# Reading a minibinder interface, mutation by mutation

Our starting design is a helical minibinder of 66 residues, directed at a DUF1617 family protein from Levilactobacillus brevis.

Target sequence: MQLKFKNHDLKPLNTLLTELKIKGASVNRARYRIVQLLEAQSKTLTHDSQTLVSEYASRDVSGNPIIKDNNYQIDPVKQVEFSKASNELMNEPLLITVDDYVPQLKKLYAFINEYDGELEGTSAYAFGVFLDALEDAGIK

Starting binder: NEAARFIAAVFKRYRGEDPDAVYRRLQEEMERHGVSPERRDEIFNFFFLYLLEGIDFPSLILNYFQ

All structures and binding effects here are computed; none is measured.

The binder's third helix lies against the target's helices, setting Phe46, Phe48, Leu49 and Leu52 among target residues that include His8, Leu45, Phe82 and Met90. In the following loop, binder Gly54 and Asp56 form backbone hydrogen bonds with target Tyr72. The binder's second and fourth helices add further contacts.

## Trial 1: R24H and D56Y

Our model suggests that R24H with D56Y greatly hinders recognition of the target. Beforehand, Arg24 in the binder's second helix only grazes target Glu120 and Gly121, while loop residue Asp56 bonds to target Tyr72. The variant cannot be placed reliably. Tyrosine might disturb the loop's shape, but either mutation could be responsible.

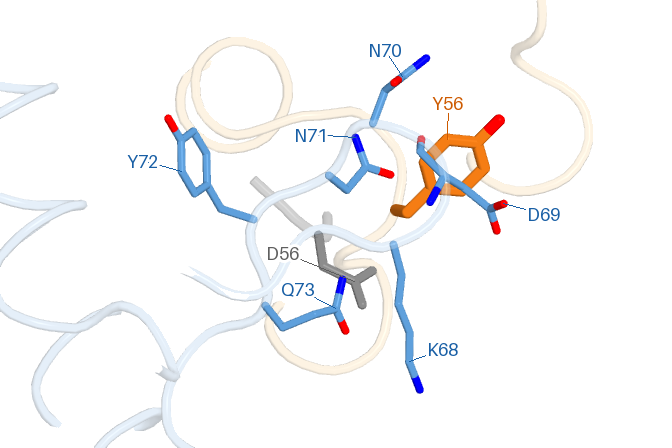
D56Y near target Asn71, Tyr72 and Gln73, overlaid on the earlier pose, with the old side chain gray, the new one orange and target residues blue. These views use one predicted model apiece and draw its polar contacts as dashes; the text goes by what most predictions agree on, which may be fewer bonds.

## Trial 2: I55T and L60Y

For binding, I55T with L60Y is predicted to be very harmful. Binder Thr55 still meets target Val53, and Tyr60 in the fourth helix keeps target Phe82 while adding a hydrogen bond to target Ser83. However, binder Arg15 and Gly54 lose their bonds to target Asn71. Both new side chains are more polar, which may suit this hydrophobic patch poorly.

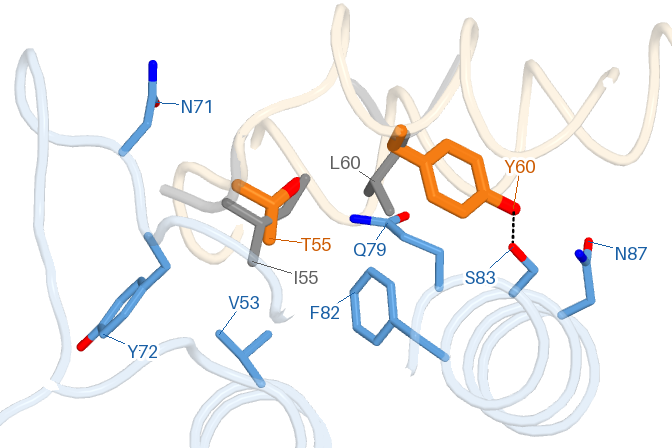
I55T and L60Y with target Val53, Phe82 and Ser83.

## Trial 3: F48L and I55V

The computed binding change for F48L with I55V is negligible. Binder Leu48 keeps target His8 and trades Pro12 for Lys11. Binder Val55 adds target Ile74 and Phe82 to its Val53 contact, while the second helix loses contacts around target Thr122. Both positions stay hydrophobic, which probably explains the tolerance. We keep the starting design.

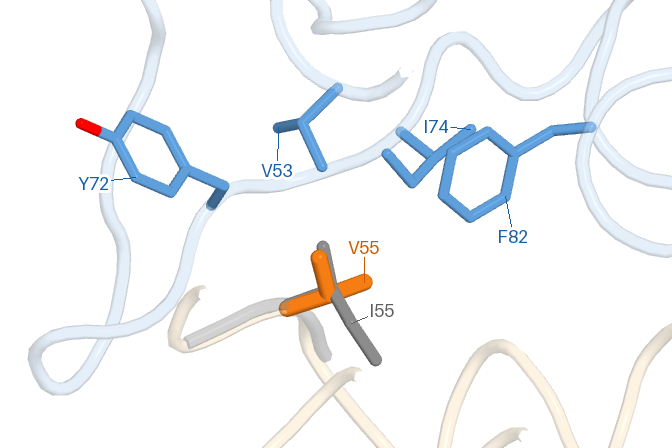
I55V among target Val53, Tyr72, Ile74 and Phe82.

## Trial 4: N45V and D56H

Our model suggests that N45V with D56H severely weakens recognition. Asn45 in the binder's third helix hydrogen-bonds to target His8, Asn87 and Asn91, which a valine side chain cannot do. Histidine also replaces the loop aspartate beside target Tyr72. No dependable complex emerges, and we cannot separate the two effects.

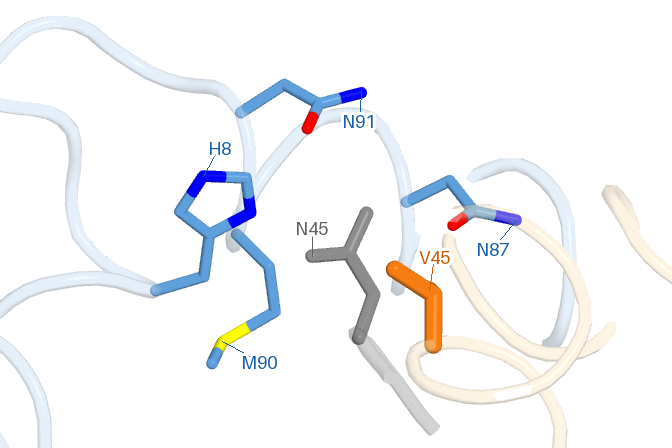
N45V overlaid on the earlier pose, near target His8, Asn87, Met90 and Asn91.

## Trial 5: S59Q

For binding, S59Q is predicted to be inconsequential. Ser59 in the binder's fourth helix just brushes target Gln79, and the longer glutamine adds only glancing contact with target Gln73 and Ile74. The position appears peripheral, and the mutation is dropped.

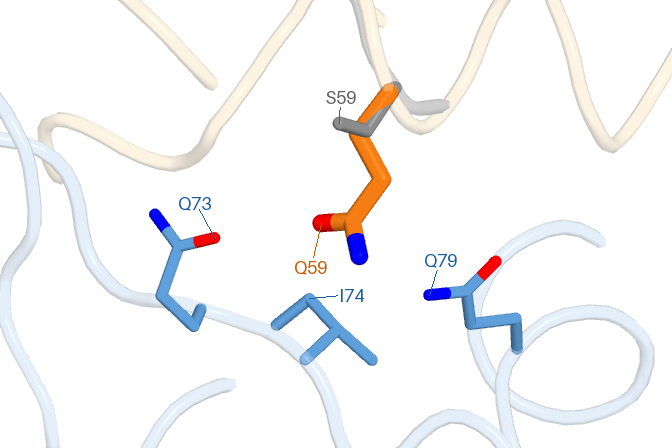
S59Q beside target Gln73, Ile74 and Gln79.

## Trial 6: Y50T and E53H

The computed binding change for Y50T with E53H is a decrease. Binder position 50 gives up a faint contact with target Asn71. Binder His53 retains the glutamate's hydrogen bond to target Ser49 and adds bonds to the backbone of target Thr46 and Gln50. Meanwhile, binder Arg15 and Gly54 release target Asn71, and binder Phe48 leaves target His8. Local gains may not offset losses elsewhere.

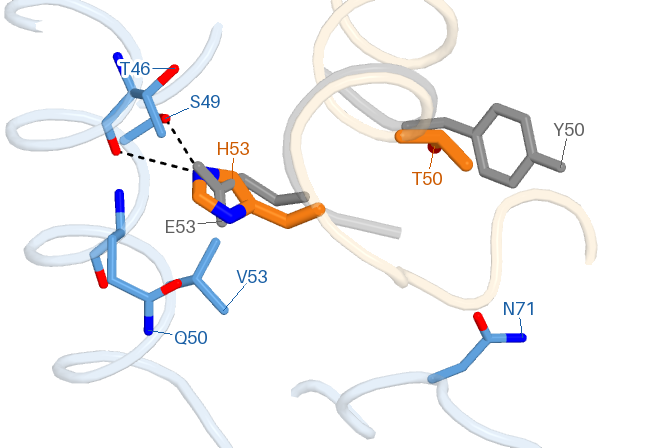
E53H and Y50T with target Thr46, Ser49, Gln50, Val53 and Asn71.

## Trial 7: L49S

Our model suggests that L49S alone sharply impairs recognition. Leu49 in the binder's third helix rests against target Phe82, whereas the serine variant has no trustworthy placement. A small polar side chain probably leaves that aromatic ring poorly covered, removing a hydrophobic anchor.

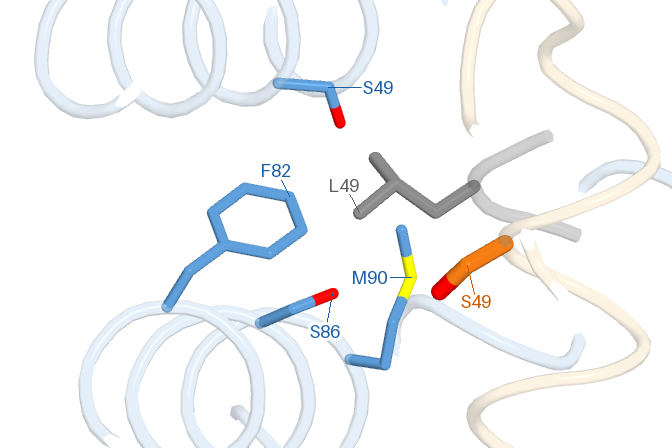
L49S near target Ser49, Phe82, Ser86 and Met90.

## Trial 8: F46Q and F48K

For binding, F46Q with F48K is predicted to be highly damaging. Binder Phe46 lies across target Ser83, Ser86 and Asn87, and binder Phe48 against target His8 and Pro12. With both rings replaced, the binder's position becomes uncertain. Lost hydrophobic surface is a plausible cause, as is a new positive charge near target Lys11.

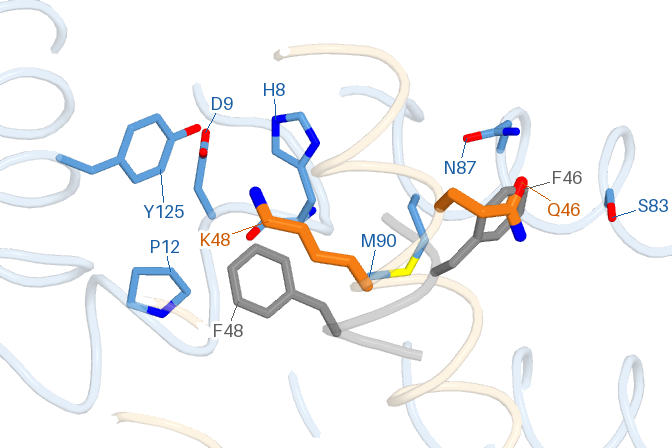
F48K and F46Q overlaid on the earlier pose, near target His8, Pro12, Ser83 and Asn87.

## Trial 9: E2R and E53V

The computed binding change for E2R with E53V is an increase. Position 2, in the binder's first helix, makes no lasting target contact in either form. Binder Val53 gives up the hydrogen bond to target Ser49, stays against target Ser49, Gln50 and Val53, and reaches target Tyr72. Binder Phe46 and Ile55 gain target Phe82, although bonds to target Asn71 and Asn91 are lost.

Burying valine may cost less than burying a charged glutamate, though an indirect effect of Arg2 remains possible. Both mutations enter the best design so far.

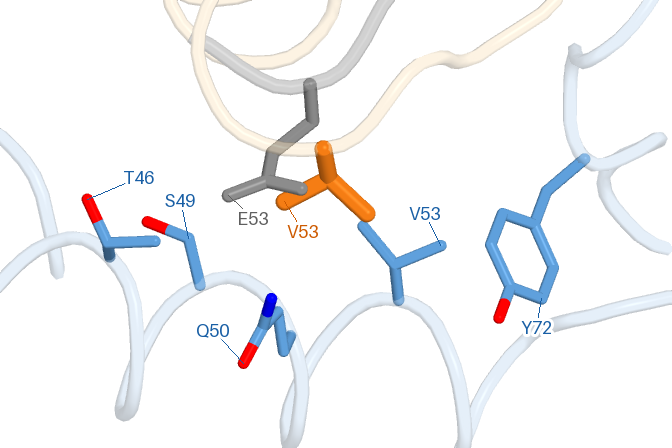
E53V among target Ser49, Gln50, Val53 and Tyr72.

## Trial 10: Y23W and I55N

Our model suggests that Y23W with I55N strongly hinders recognition. Binder Trp23 touches target Thr122 just as tyrosine does. Binder Asn55, however, abandons target Val53 and Phe82 and only skims the target loop from Asn71 to Ile74. Together with the threonine and valine variants, this suggests that position 55 needs a nonpolar side chain, although each had a companion mutation.

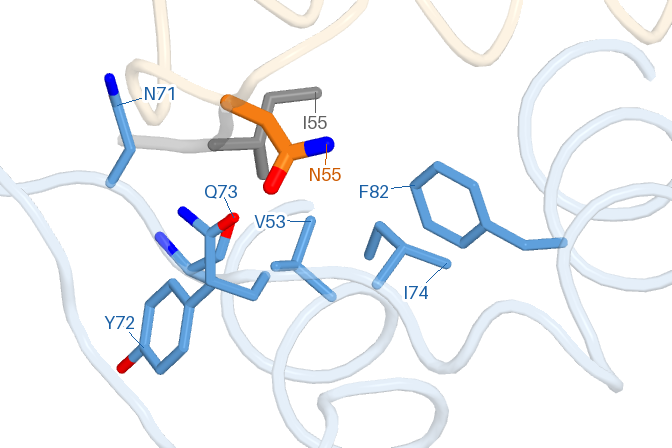
I55N with target Val53, Phe82 and the loop from Asn71 to Ile74.

## Trial 11: F46M

For binding, F46M is predicted to make little difference. Binder Met46 keeps target Ser83 and exchanges Phe82 for Ser86. Binder Asn45 regains its bond to target Asn91, while binder Leu49 and Val53 lose some packing. A flexible hydrophobic chain can apparently stand in for the ring, but Phe46 stays.

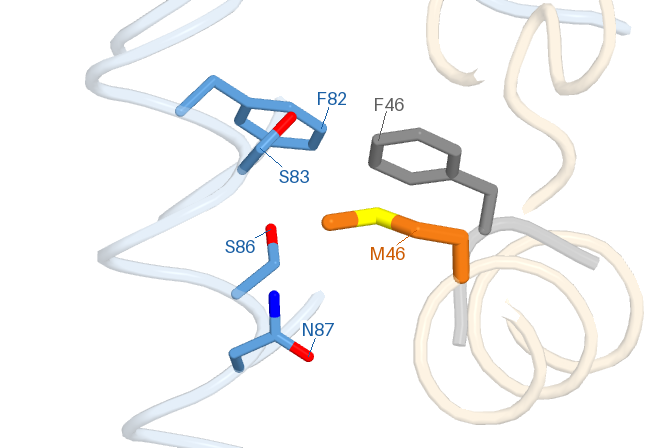
F46M beside target Phe82, Ser83, Ser86 and Asn87.

## Trial 12: D56I and N63H

The computed binding change for D56I with N63H is a large decrease. Beforehand, binder Asp56 bonds to target Tyr72 and touches target Gln73, while binder Asn63 scarcely reaches target Gln79. The variant yields no convincing arrangement. Every pair that replaces Asp56 has had this result. Because its bond uses the backbone, the contacts do not explain this directly; aspartate may help shape the loop.

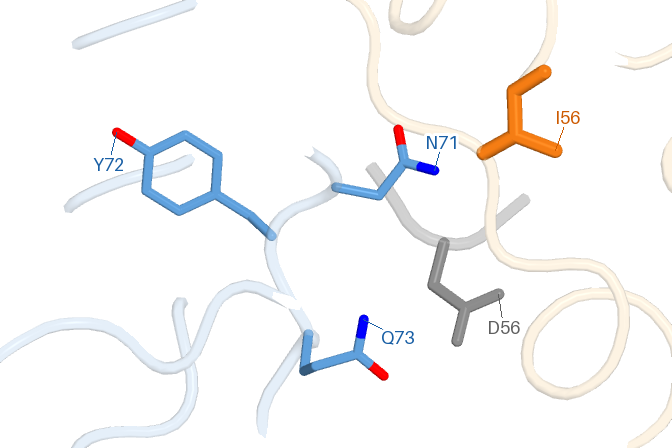
D56I overlaid on the earlier pose, beside target Asn71, Tyr72 and Gln73.

## Trial 13: Y50Q and G54N

Our model suggests that Y50Q with G54N leaves recognition essentially unchanged. Binder Gln50 loses the tyrosine's slight contact with target Asn71, and binder Asn54 preserves the backbone bond to target Tyr72. Asparagine can adopt some of glycine's unusual backbone angles, which may explain the tolerance. Neither mutation is retained.

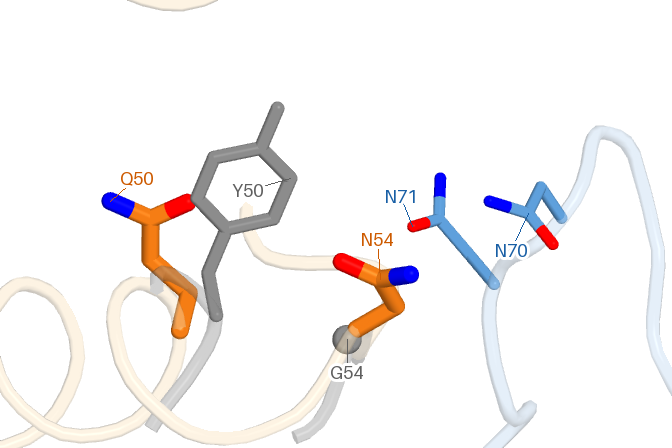
G54N and Y50Q near target Asn70 and Asn71.

## Trial 14: L49V and Y50A

For binding, L49V with Y50A is predicted to be strongly detrimental. Binder Leu49 presses against target Phe82 and Met90, but the shorter valine hardly reaches them. Binder Ala50 has no persistent target contact. Since Tyr50 proved replaceable in trial 13 and L49S alone was damaging, position 49 is the likelier cause: it seems to need reach as well as hydrophobicity.

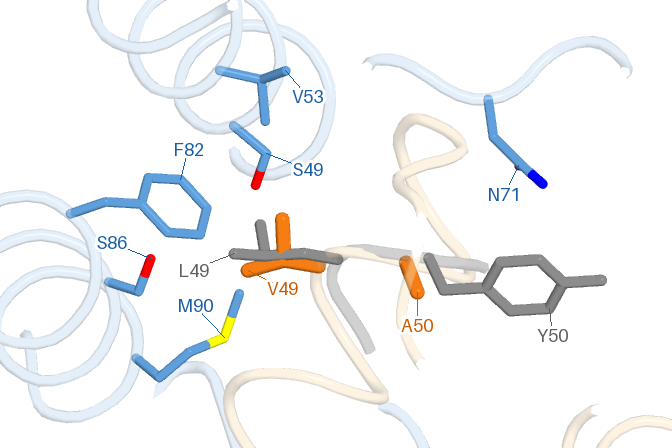
L49V and Y50A with target Val53, Asn71, Phe82 and Met90.

## Trial 15: N45H and F48Y

The computed binding change for N45H with F48Y is an increase. Binder His45 keeps the asparagine's bond to target Asn87 and contact with target Met90, and also bonds to and leans against target His8. Binder Tyr48 retains target His8, leaves Pro12, and reaches Lys11, Leu45 and Met90, hydrogen-bonding to the Lys11 backbone.

Both side chains combine a ring with a polar group, which plausibly suits this mixed surface, even as binder Arg24 loses a salt bridge to target Glu120. The pair is carried forward, with its credit undivided.

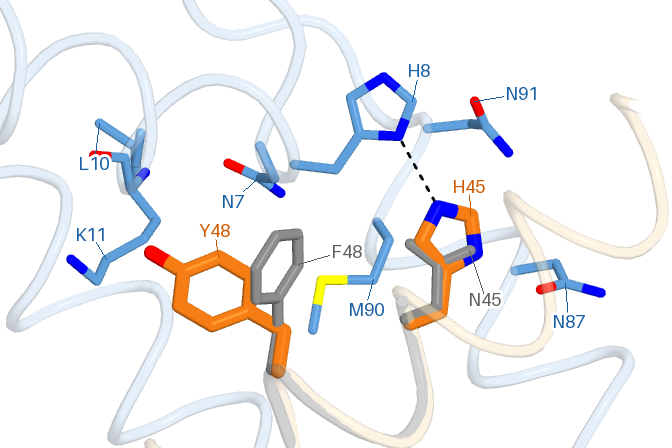
F48Y and N45H among target His8, Lys11, Asn87 and Met90.

## Trial 16: L60V

Our model suggests that L60V enhances recognition. Binder Val60 keeps leucine's contacts with target Ile74 and Phe82 but withdraws from target Gln79. Binder Glu42 gains a hydrogen bond to target Asn87, while binder Tyr64 leaves target Ser83. The smaller side chain may let the helices settle differently, though the contacts offer no clear explanation. We keep the mutation.

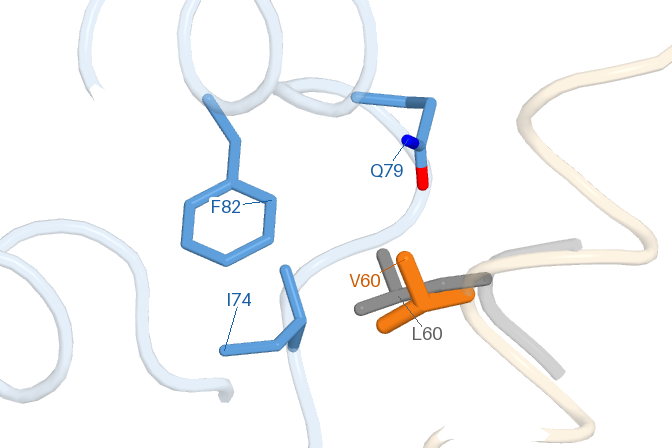
L60V beside target Ile74, Gln79 and Phe82.

## What this target wants

The best design overall carries E2R, N45H, F48Y, E53V and L60V. Its interface is modelled with confidence, and its predicted binding is far better than at the start.

Final binder: NRAARFIAAVFKRYRGEDPDAVYRRLQEEMERHGVSPERRDEIFHFFYLYLLVGIDFPSVILNYFQ

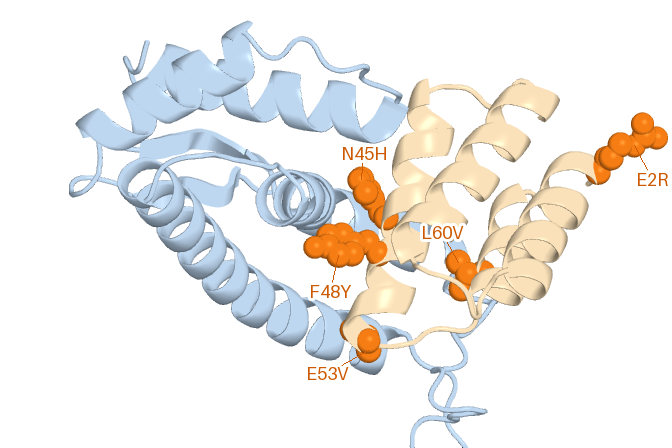
The final complex, with the target pale blue, the binder pale orange and side chains that differ from the start as orange spheres.

The predictions favor hydrophobic cover around target Phe82 and Val53. On the binder, that means leucine at 49, phenylalanine or methionine at 46, isoleucine or valine at 55, and valine at 53 and 60. Near target His8, Lys11 and Asn87, they favor binder His45 and Tyr48, tested together, whose rings can both pack and hydrogen-bond. They also favor preserving the backbone bonds from binder positions 54 and 56 to target Tyr72, with aspartate kept at 56.

The clearest thing to avoid is a shorter side chain at binder position 49. Paired mutations also argue against polar residues at 55, tyrosine at 60, and replacing both aromatic rings at 46 and 48 with polar chains. Binder positions 50 and 59 appear to contribute little.